Engineer: The target is mannose-6-phosphate isomerase from Rhizobium: MLDIGDSHVVKHIVVNPGKRLSLQYHNHRSERWTAVSGHGIAEIDGTEHALQLGHTVDIPLKATHRVSCTGDKPLVFIEIQYGELLDENDIIRLSDDYNRV

The starting design is a 94-residue minibinder: MEEEEEEEDEDESRPSFSEWLREESEDFVEAIREERRENGNFTKEDLRNLIMDLEAMLYVFTRNGKADEEVIELLRKLIESLEEILREMEEEEG

Predicted complex (target, then binder):
């Protein structure tokens, strides 16, 4: 799987109303998000992109990204990960919101 | 304290894509039909991109060899339903 060639992971992700995921980036993978329910905002390299039913966004390699649910229903999206090295430890978290106090 | 979203992002929230396909995919298709009628925000290009994304998922699942055949079938049916909507939109232009 992590050899040269096709490496893919597919996740189903739910962000509940009023919640957001931490700002992060990855050194060895890119991602594509497809919203299948709800409403949200994807922040990608500092630019906001609306996420709503059926819309997709690309997250290039090393792009910082974060997503927030903005509606009354959960934001649900499908994440496809691409890369030669798909490692769950390949996450650099930039958000410090919970440690700023 | 404030909520912790990272865990839900990364880990064991494996409400599987298969579970969503079984329980929500038909409602998703109907939501697309309604969005197309009411808002105009959902264009043919949006639908084409969505279909491409789902085809990429289907490719991943079929190559993986681990995916349940039911999941593969449900995903195919979802793609077919969306392709039907796309054909309807194309006919409306012609």

How does it sit?

Analyst: Every structure and binding effect we discuss is computed, not measured. Two binder helices lie against the target's strands. On helix 1, W20 rests on target H12 and V36, while F28, A31 and I32 gather around target L53. On helix 2, M57 covers target V10, I78 and I80, and D53 forms a salt bridge with target R32. The binder's acidic N-terminal loop reaches target K11, S22 and R93.

Engineer: Take D9E+L50Y. Binder loop residue D9 grazes target K11 and I13, and L50 on helix 2 grazes target T34 and G54. True or false: predicted binding about equals that of our reference, the starting design?

Analyst: False; the variant is predicted to bind better and becomes the reference. E9 makes no lasting contact, but Y50 lies against target T34, G54 and T56 and hydrogen-bonds to the backbone of target A35 and G54. Tyrosine offers a ring and a hydroxyl that leucine lacks, a plausible explanation, though neither substitution is isolated.

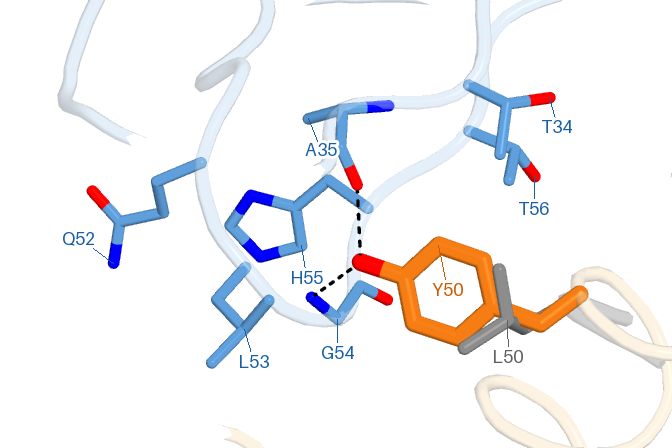
L50Y near target T34, A35, G54 and T56, with the old side chain gray, the new one orange and target residues blue. Only one of the repeated predictions is pictured each time, with dashes for its possible hydrogen bonds; the text goes by what most predictions agree on, which may be fewer bonds.

Engineer: On helix 2, D46 sits against target G54, M52 brushes target R32, and R63 has no steady partner. Does D46W+M52E+R63Y weaken the modelled interaction?

Analyst: Yes, greatly, and no reliable bound arrangement emerges. Tryptophan may be too bulky beside target G54, but there are no contacts to confirm that.

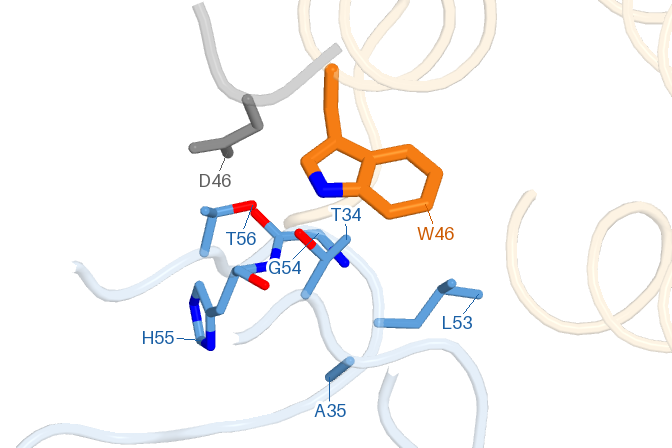
D46W near target L53, G54 and H55.

Engineer: Binder F17, on helix 1, touches target I78, and F61, on helix 2, touches target V10. Binder D53 pairs with target R32 and hydrogen-bonds to target T34. Where does F17W+D53R+F61I stand in predicted binding?

Analyst: Far behind the reference, with its placement uncertain. An arginine facing target R32 could be repelled, although the altered aromatic residues may matter too.

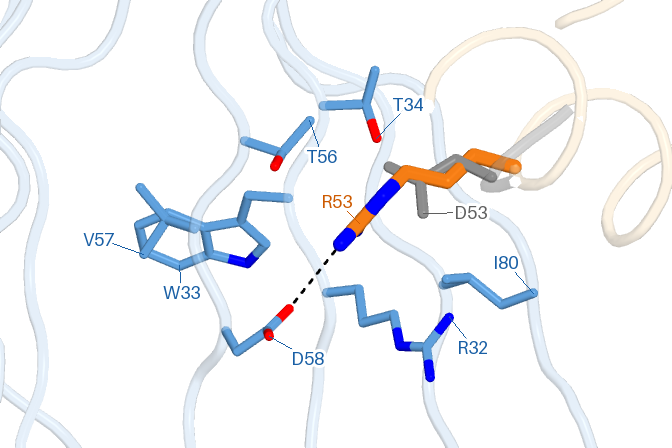
D53R near target R32, T34 and T56.

Engineer: W20T+D53F replaces the binder's ring on target H12 and V36, along with its partner for target R32. What does that do to computed affinity?

Analyst: Reduces it sharply, leaving no dependable pose. Threonine probably covers less of that patch, and phenylalanine cannot hydrogen-bond to target R32 or T34.

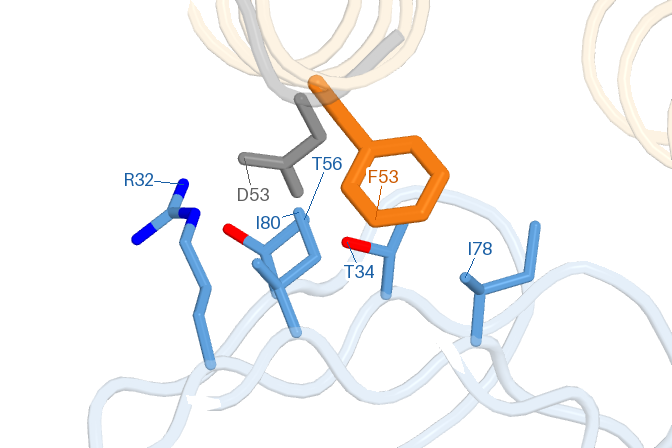
D53F laid onto the earlier design's pose, near target R32, T34 and T56.

Engineer: In the binder's loop, E5 forms a salt bridge with target R93 and E8 has no regular contact. On helix 2, A56 just reaches target I80. True or false: E5K+E8I+A56P and the reference are predicted to bind about equally?

Analyst: False; predicted binding is far worse, with no clear placement. Proline may disrupt the helix, and lysine reverses a charge that suits target R93.

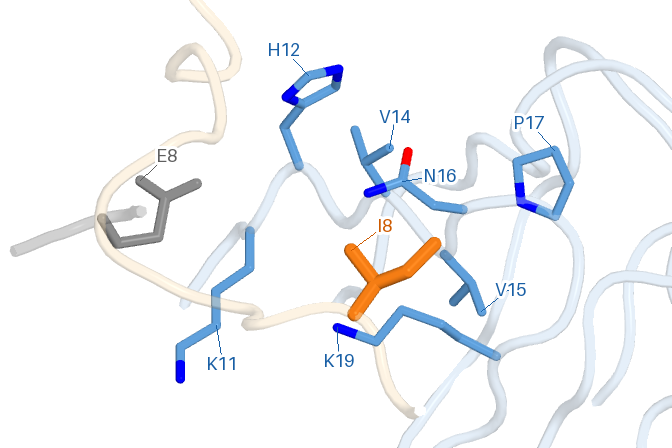
E8I laid onto the earlier design's pose, near target K11, H12 and N16.

Engineer: W20F+D53N shrinks the ring on target H12 and V36 and neutralizes the side chain facing target R32. Does it weaken the predicted interaction?

Analyst: Yes, severely. The binder has no trustworthy pose, so contacts cannot explain why such conservative substitutions cost so much, or which is responsible.

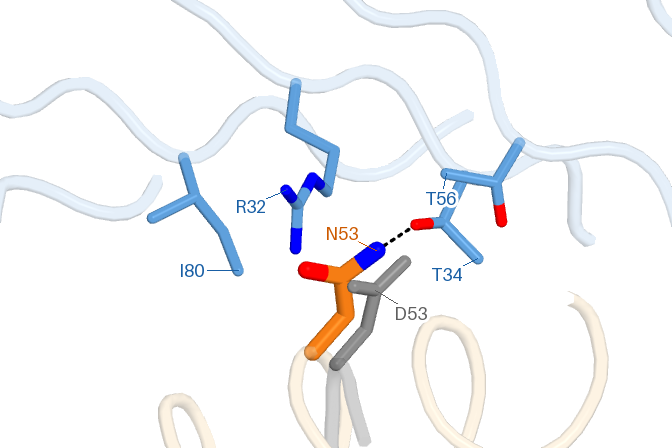
D53N near target R32, T34, T56 and I80.

Engineer: Binder E8 has no steady partner, and A31 only skims target L53 in the reference. Where does E8L+A31Y stand in modelled binding?

Analyst: Far behind, without a settled pose. Tyrosine may not fit the space that alanine occupies on helix 1, but that is conjecture.

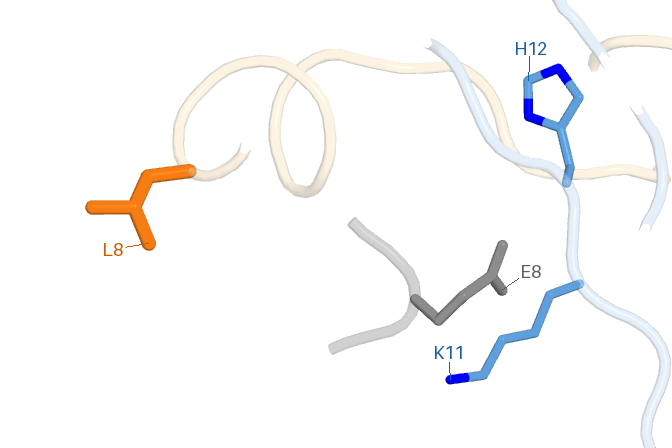
E8L laid onto the earlier design's pose, near target K11 and H12.

Engineer: Binder F28 rests on target V36 and L53, loop residue F42 meets target G54, and N49 on helix 2 grazes target R32 and T56. What does F28Y+F42N+N49S do to predicted affinity?

Analyst: Reduces it greatly, and the placement becomes unreliable. Making both phenylalanine sites more polar may loosen the packing around the target's L53 loop.

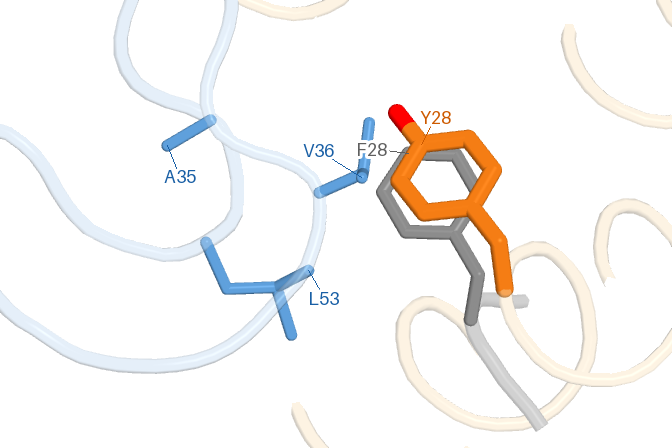
F28Y near target A35, V36 and L53.

Engineer: M52A+D53G trims binder side chains that respectively brush and pair with target R32. True or false: computed binding stays about equal?

Analyst: False; it is computed to be much worse, with no convincing pose. Glycine offers no side chain to target R32 or T34 and may also destabilize helix 2.

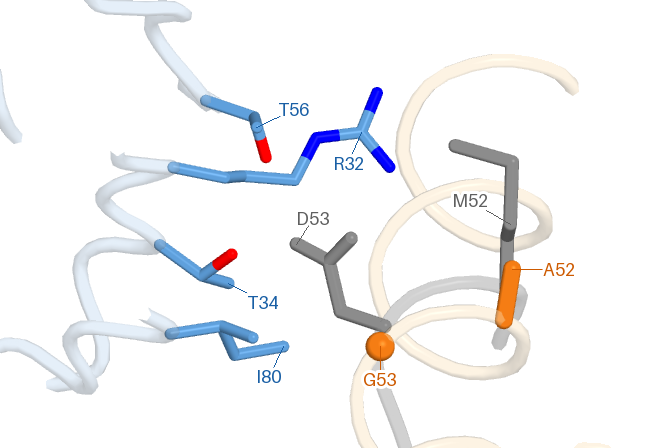
D53G and M52A near target R32, T34 and T56.

Engineer: A31S+D53E adds a hydroxyl at the light contact with target L53 and lengthens the acid paired with target R32. Does it weaken the modelled interaction?

Analyst: Yes, by a wide margin, leaving the pose unresolved. Keeping the charge is not enough here. Glutamate may be too long, or serine may be the problem.

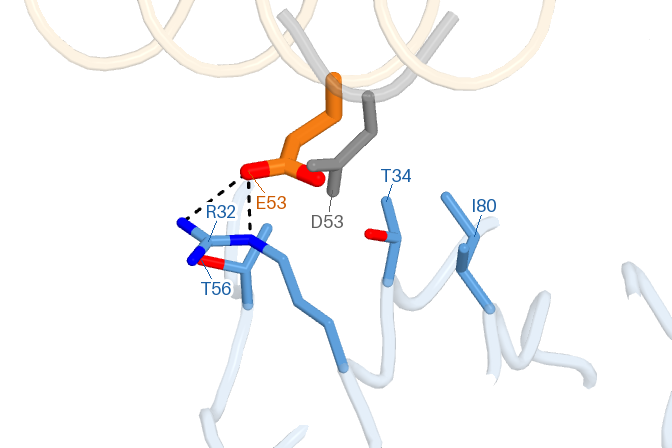
D53E near target R32, T34 and T56.

Engineer: Binder loop residue E4 has no stable contact, I32 leans on target L53, and Y50 bonds to the target backbone at A35 and G54. Where does E4Y+I32Y+Y50N stand in predicted binding?

Analyst: Far behind, with no reliable placement. Asparagine probably cannot match tyrosine's reach, and a ring at binder position 32 may crowd target L53.

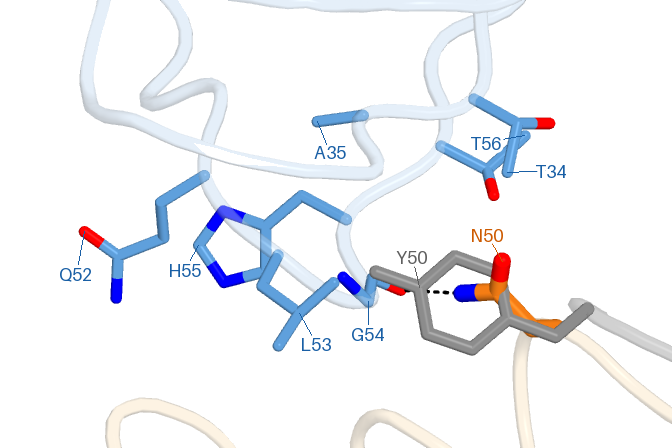
Y50N near target T34, A35 and G54.

Engineer: F28M+N49Q+Y50K changes the ring on target V36 and L53, the light contact with target R32 and T56, and the tyrosine on target T34 and G54. What happens to expected affinity?

Analyst: It drops steeply, and the pose is uncertain. Replacing flat rings with flexible chains plausibly costs packing, and the tyrosine's hydroxyl goes too.

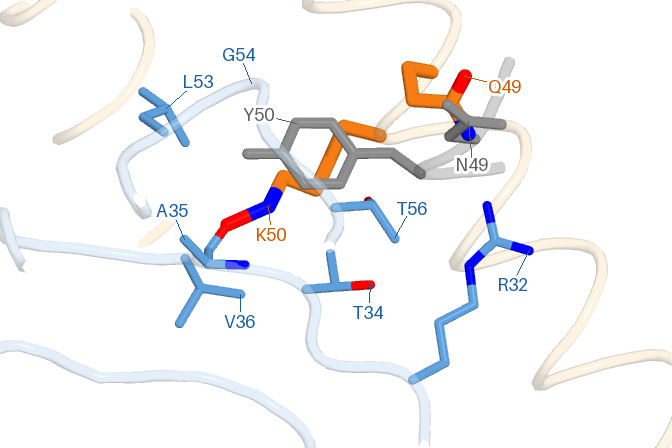
Y50K and N49Q near target R32, T34, G54 and T56.

Engineer: Binder E4 lacks a steady partner, F28 covers target V36 and L53, and E35 on helix 1 skims target L53. True or false: E4K+F28L+E35D is predicted to bind about as well as the reference?

Analyst: True, so the reference stays. K4 and D35 make no lasting contact. L28 keeps target V36 but loses target L53, which binder Y50 picks up as the pose shifts, perhaps compensating.

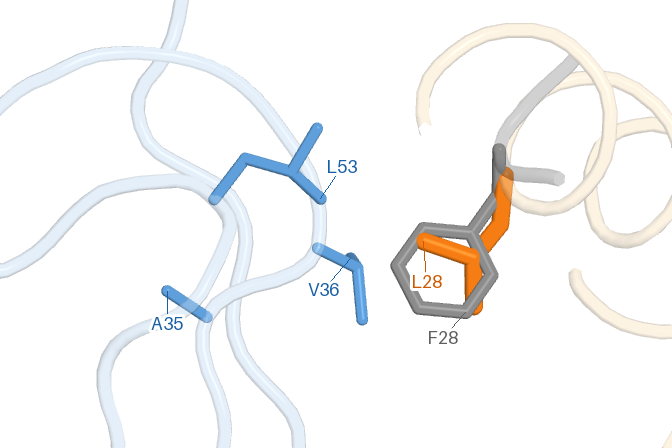
F28L near target A35, V36 and L53.

Engineer: Binder W20 lies on target H12 and V36, L54 on helix 2 has no steady target contact, and A56 just reaches target I80. Does W20F+L54F+A56L weaken the predicted interaction?

Analyst: No, it tightens in the prediction, and this variant becomes the reference. In a shifted pose, F20 keeps target H12 and V36, F54 has no steady target partner, and L56 settles against target I80. That fuller hydrophobic contact is a likely contributor, though the substitutions are not separated.

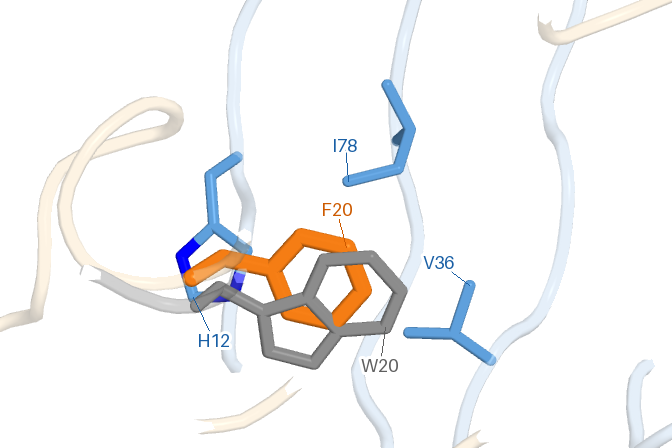
W20F near target H12, V36 and I78.

Engineer: Binder loop residue R14 grazes target V14, F17 now touches target V10 and I78, and I32 meets target L53. Where does R14F+F17Y+I32L stand in computed binding?

Analyst: Behind the reference. F14 has no stable contact, Y17 adds target K11, and L32 keeps target L53. As the pose moves, binder D53 gains target I80 and binder F42 loses target L53. These mixed changes do not clearly explain the decline.

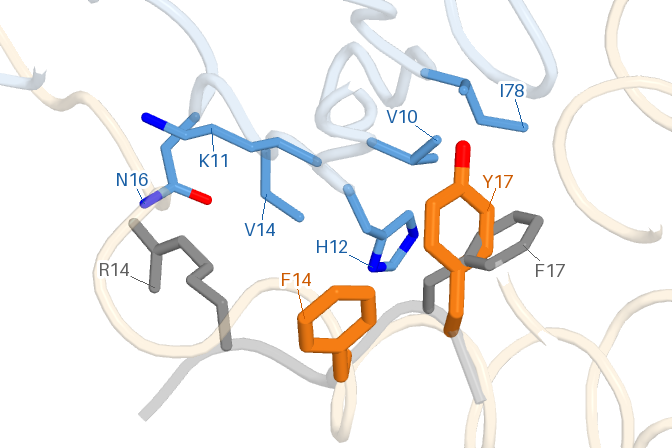
F17Y and R14F near target V10, K11, V14 and I78.

Engineer: R14S+F28Y+A31S alters the binder's light contacts with target V14 and L53, plus its ring on target V36 and L53. What does it do to predicted affinity?

Analyst: Reduces it greatly, although the substituted residues keep their partners. The pose shifts, with binder Y50 gaining target T56 and a hydrogen bond to the backbone of target H55, while binder F42 loses target L53. Hydroxyls may be unwelcome around that leucine, but the contacts hardly explain so large a loss.

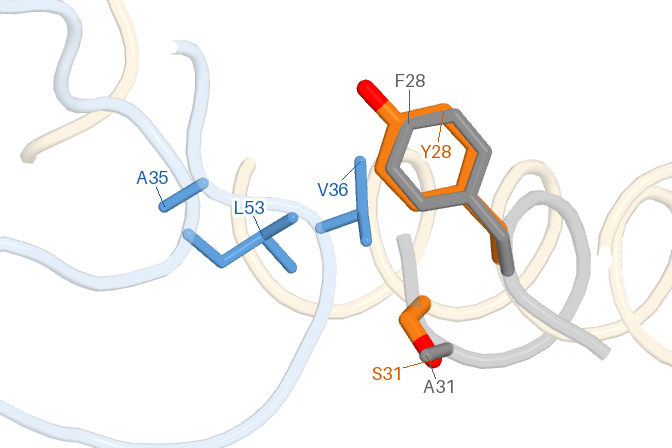
F28Y and A31S near target A35, V36 and L53.

Engineer: Binder loop residue D11 has no steady contact, D53 holds target R32 and T34, and N64 on helix 2 brushes target D6. True or false: D11G+D53N+N64K about matches the reference in predicted binding?

Analyst: False; it is predicted to bind far better and becomes the reference. The pose shifts, G11 makes a backbone-to-backbone hydrogen bond with target N16, and K64 grazes target H8. N53 gives up the salt bridge but hydrogen-bonds to target R32, T34 and T56. Binder E9 gains hydrogen bonds to target S22, although binder E6 nears the like-charged target E88.

Glycine may let the loop bend into place, and an amide can both donate and accept hydrogen bonds. No substitution earns sole credit. This design also contains W20F+D53N, which fares so badly earlier, so the pair's effect appears to depend on the surrounding sequence.

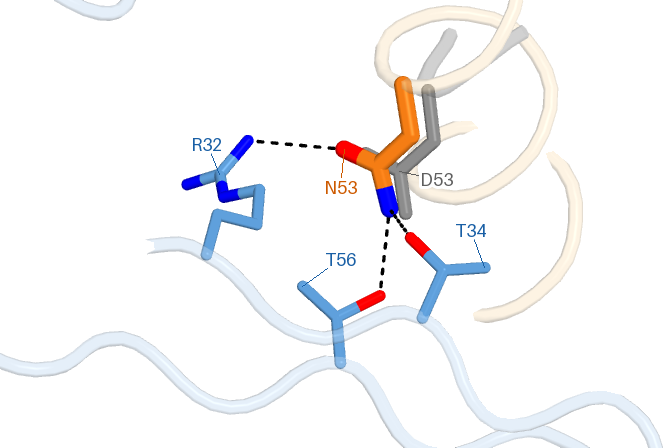
D53N near target R32, T34 and T56.

Engineer: Which design is best overall?

Analyst: The one carrying D9E+D11G+W20F+L50Y+D53N+L54F+A56L+N64K, with a confidently modelled interface and far better predicted binding than the start: MEEEEEEEEEGESRPSFSEFLREESEDFVEAIREERRENGNFTKEDLRNYIMNFELMLYVFTRKGKADEEVIELLRKLIESLEEILREMEEEEG

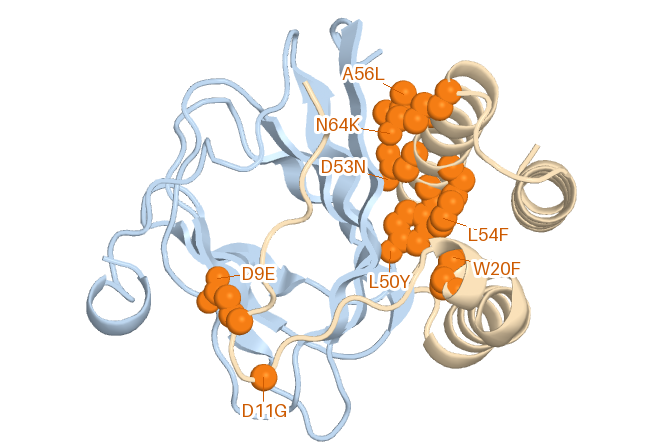
The final complex, with the target pale blue, the binder pale orange and side chains that differ from the start as orange spheres.

Engineer: What does this target want from a binder?

Analyst: The predictions favor hydrophobic cover for its strands: binder F17, M57 and F61 around target V10, F20 on target H12, V36 and I78, and L56 on target I80. Binder F28, I32 and F42 enclose target L53. Beside that packing, they favor tyrosine at binder position 50 to reach the target backbone, and a short polar residue at 53 facing target R32 and T34, either aspartate or, in a suitable background, asparagine. In the binder's loop, G11, S13 and S16 bond through their backbones to target N16, V14 and H12, while glutamates pair with target K11, K19, R29 and R93.

The cautions all come from combined substitutions, but the predictions disfavor proline in helix 2, losing the tyrosine at binder position 50, glycine or longer side chains at 53, and hydroxyl-bearing residues at 28 or 31.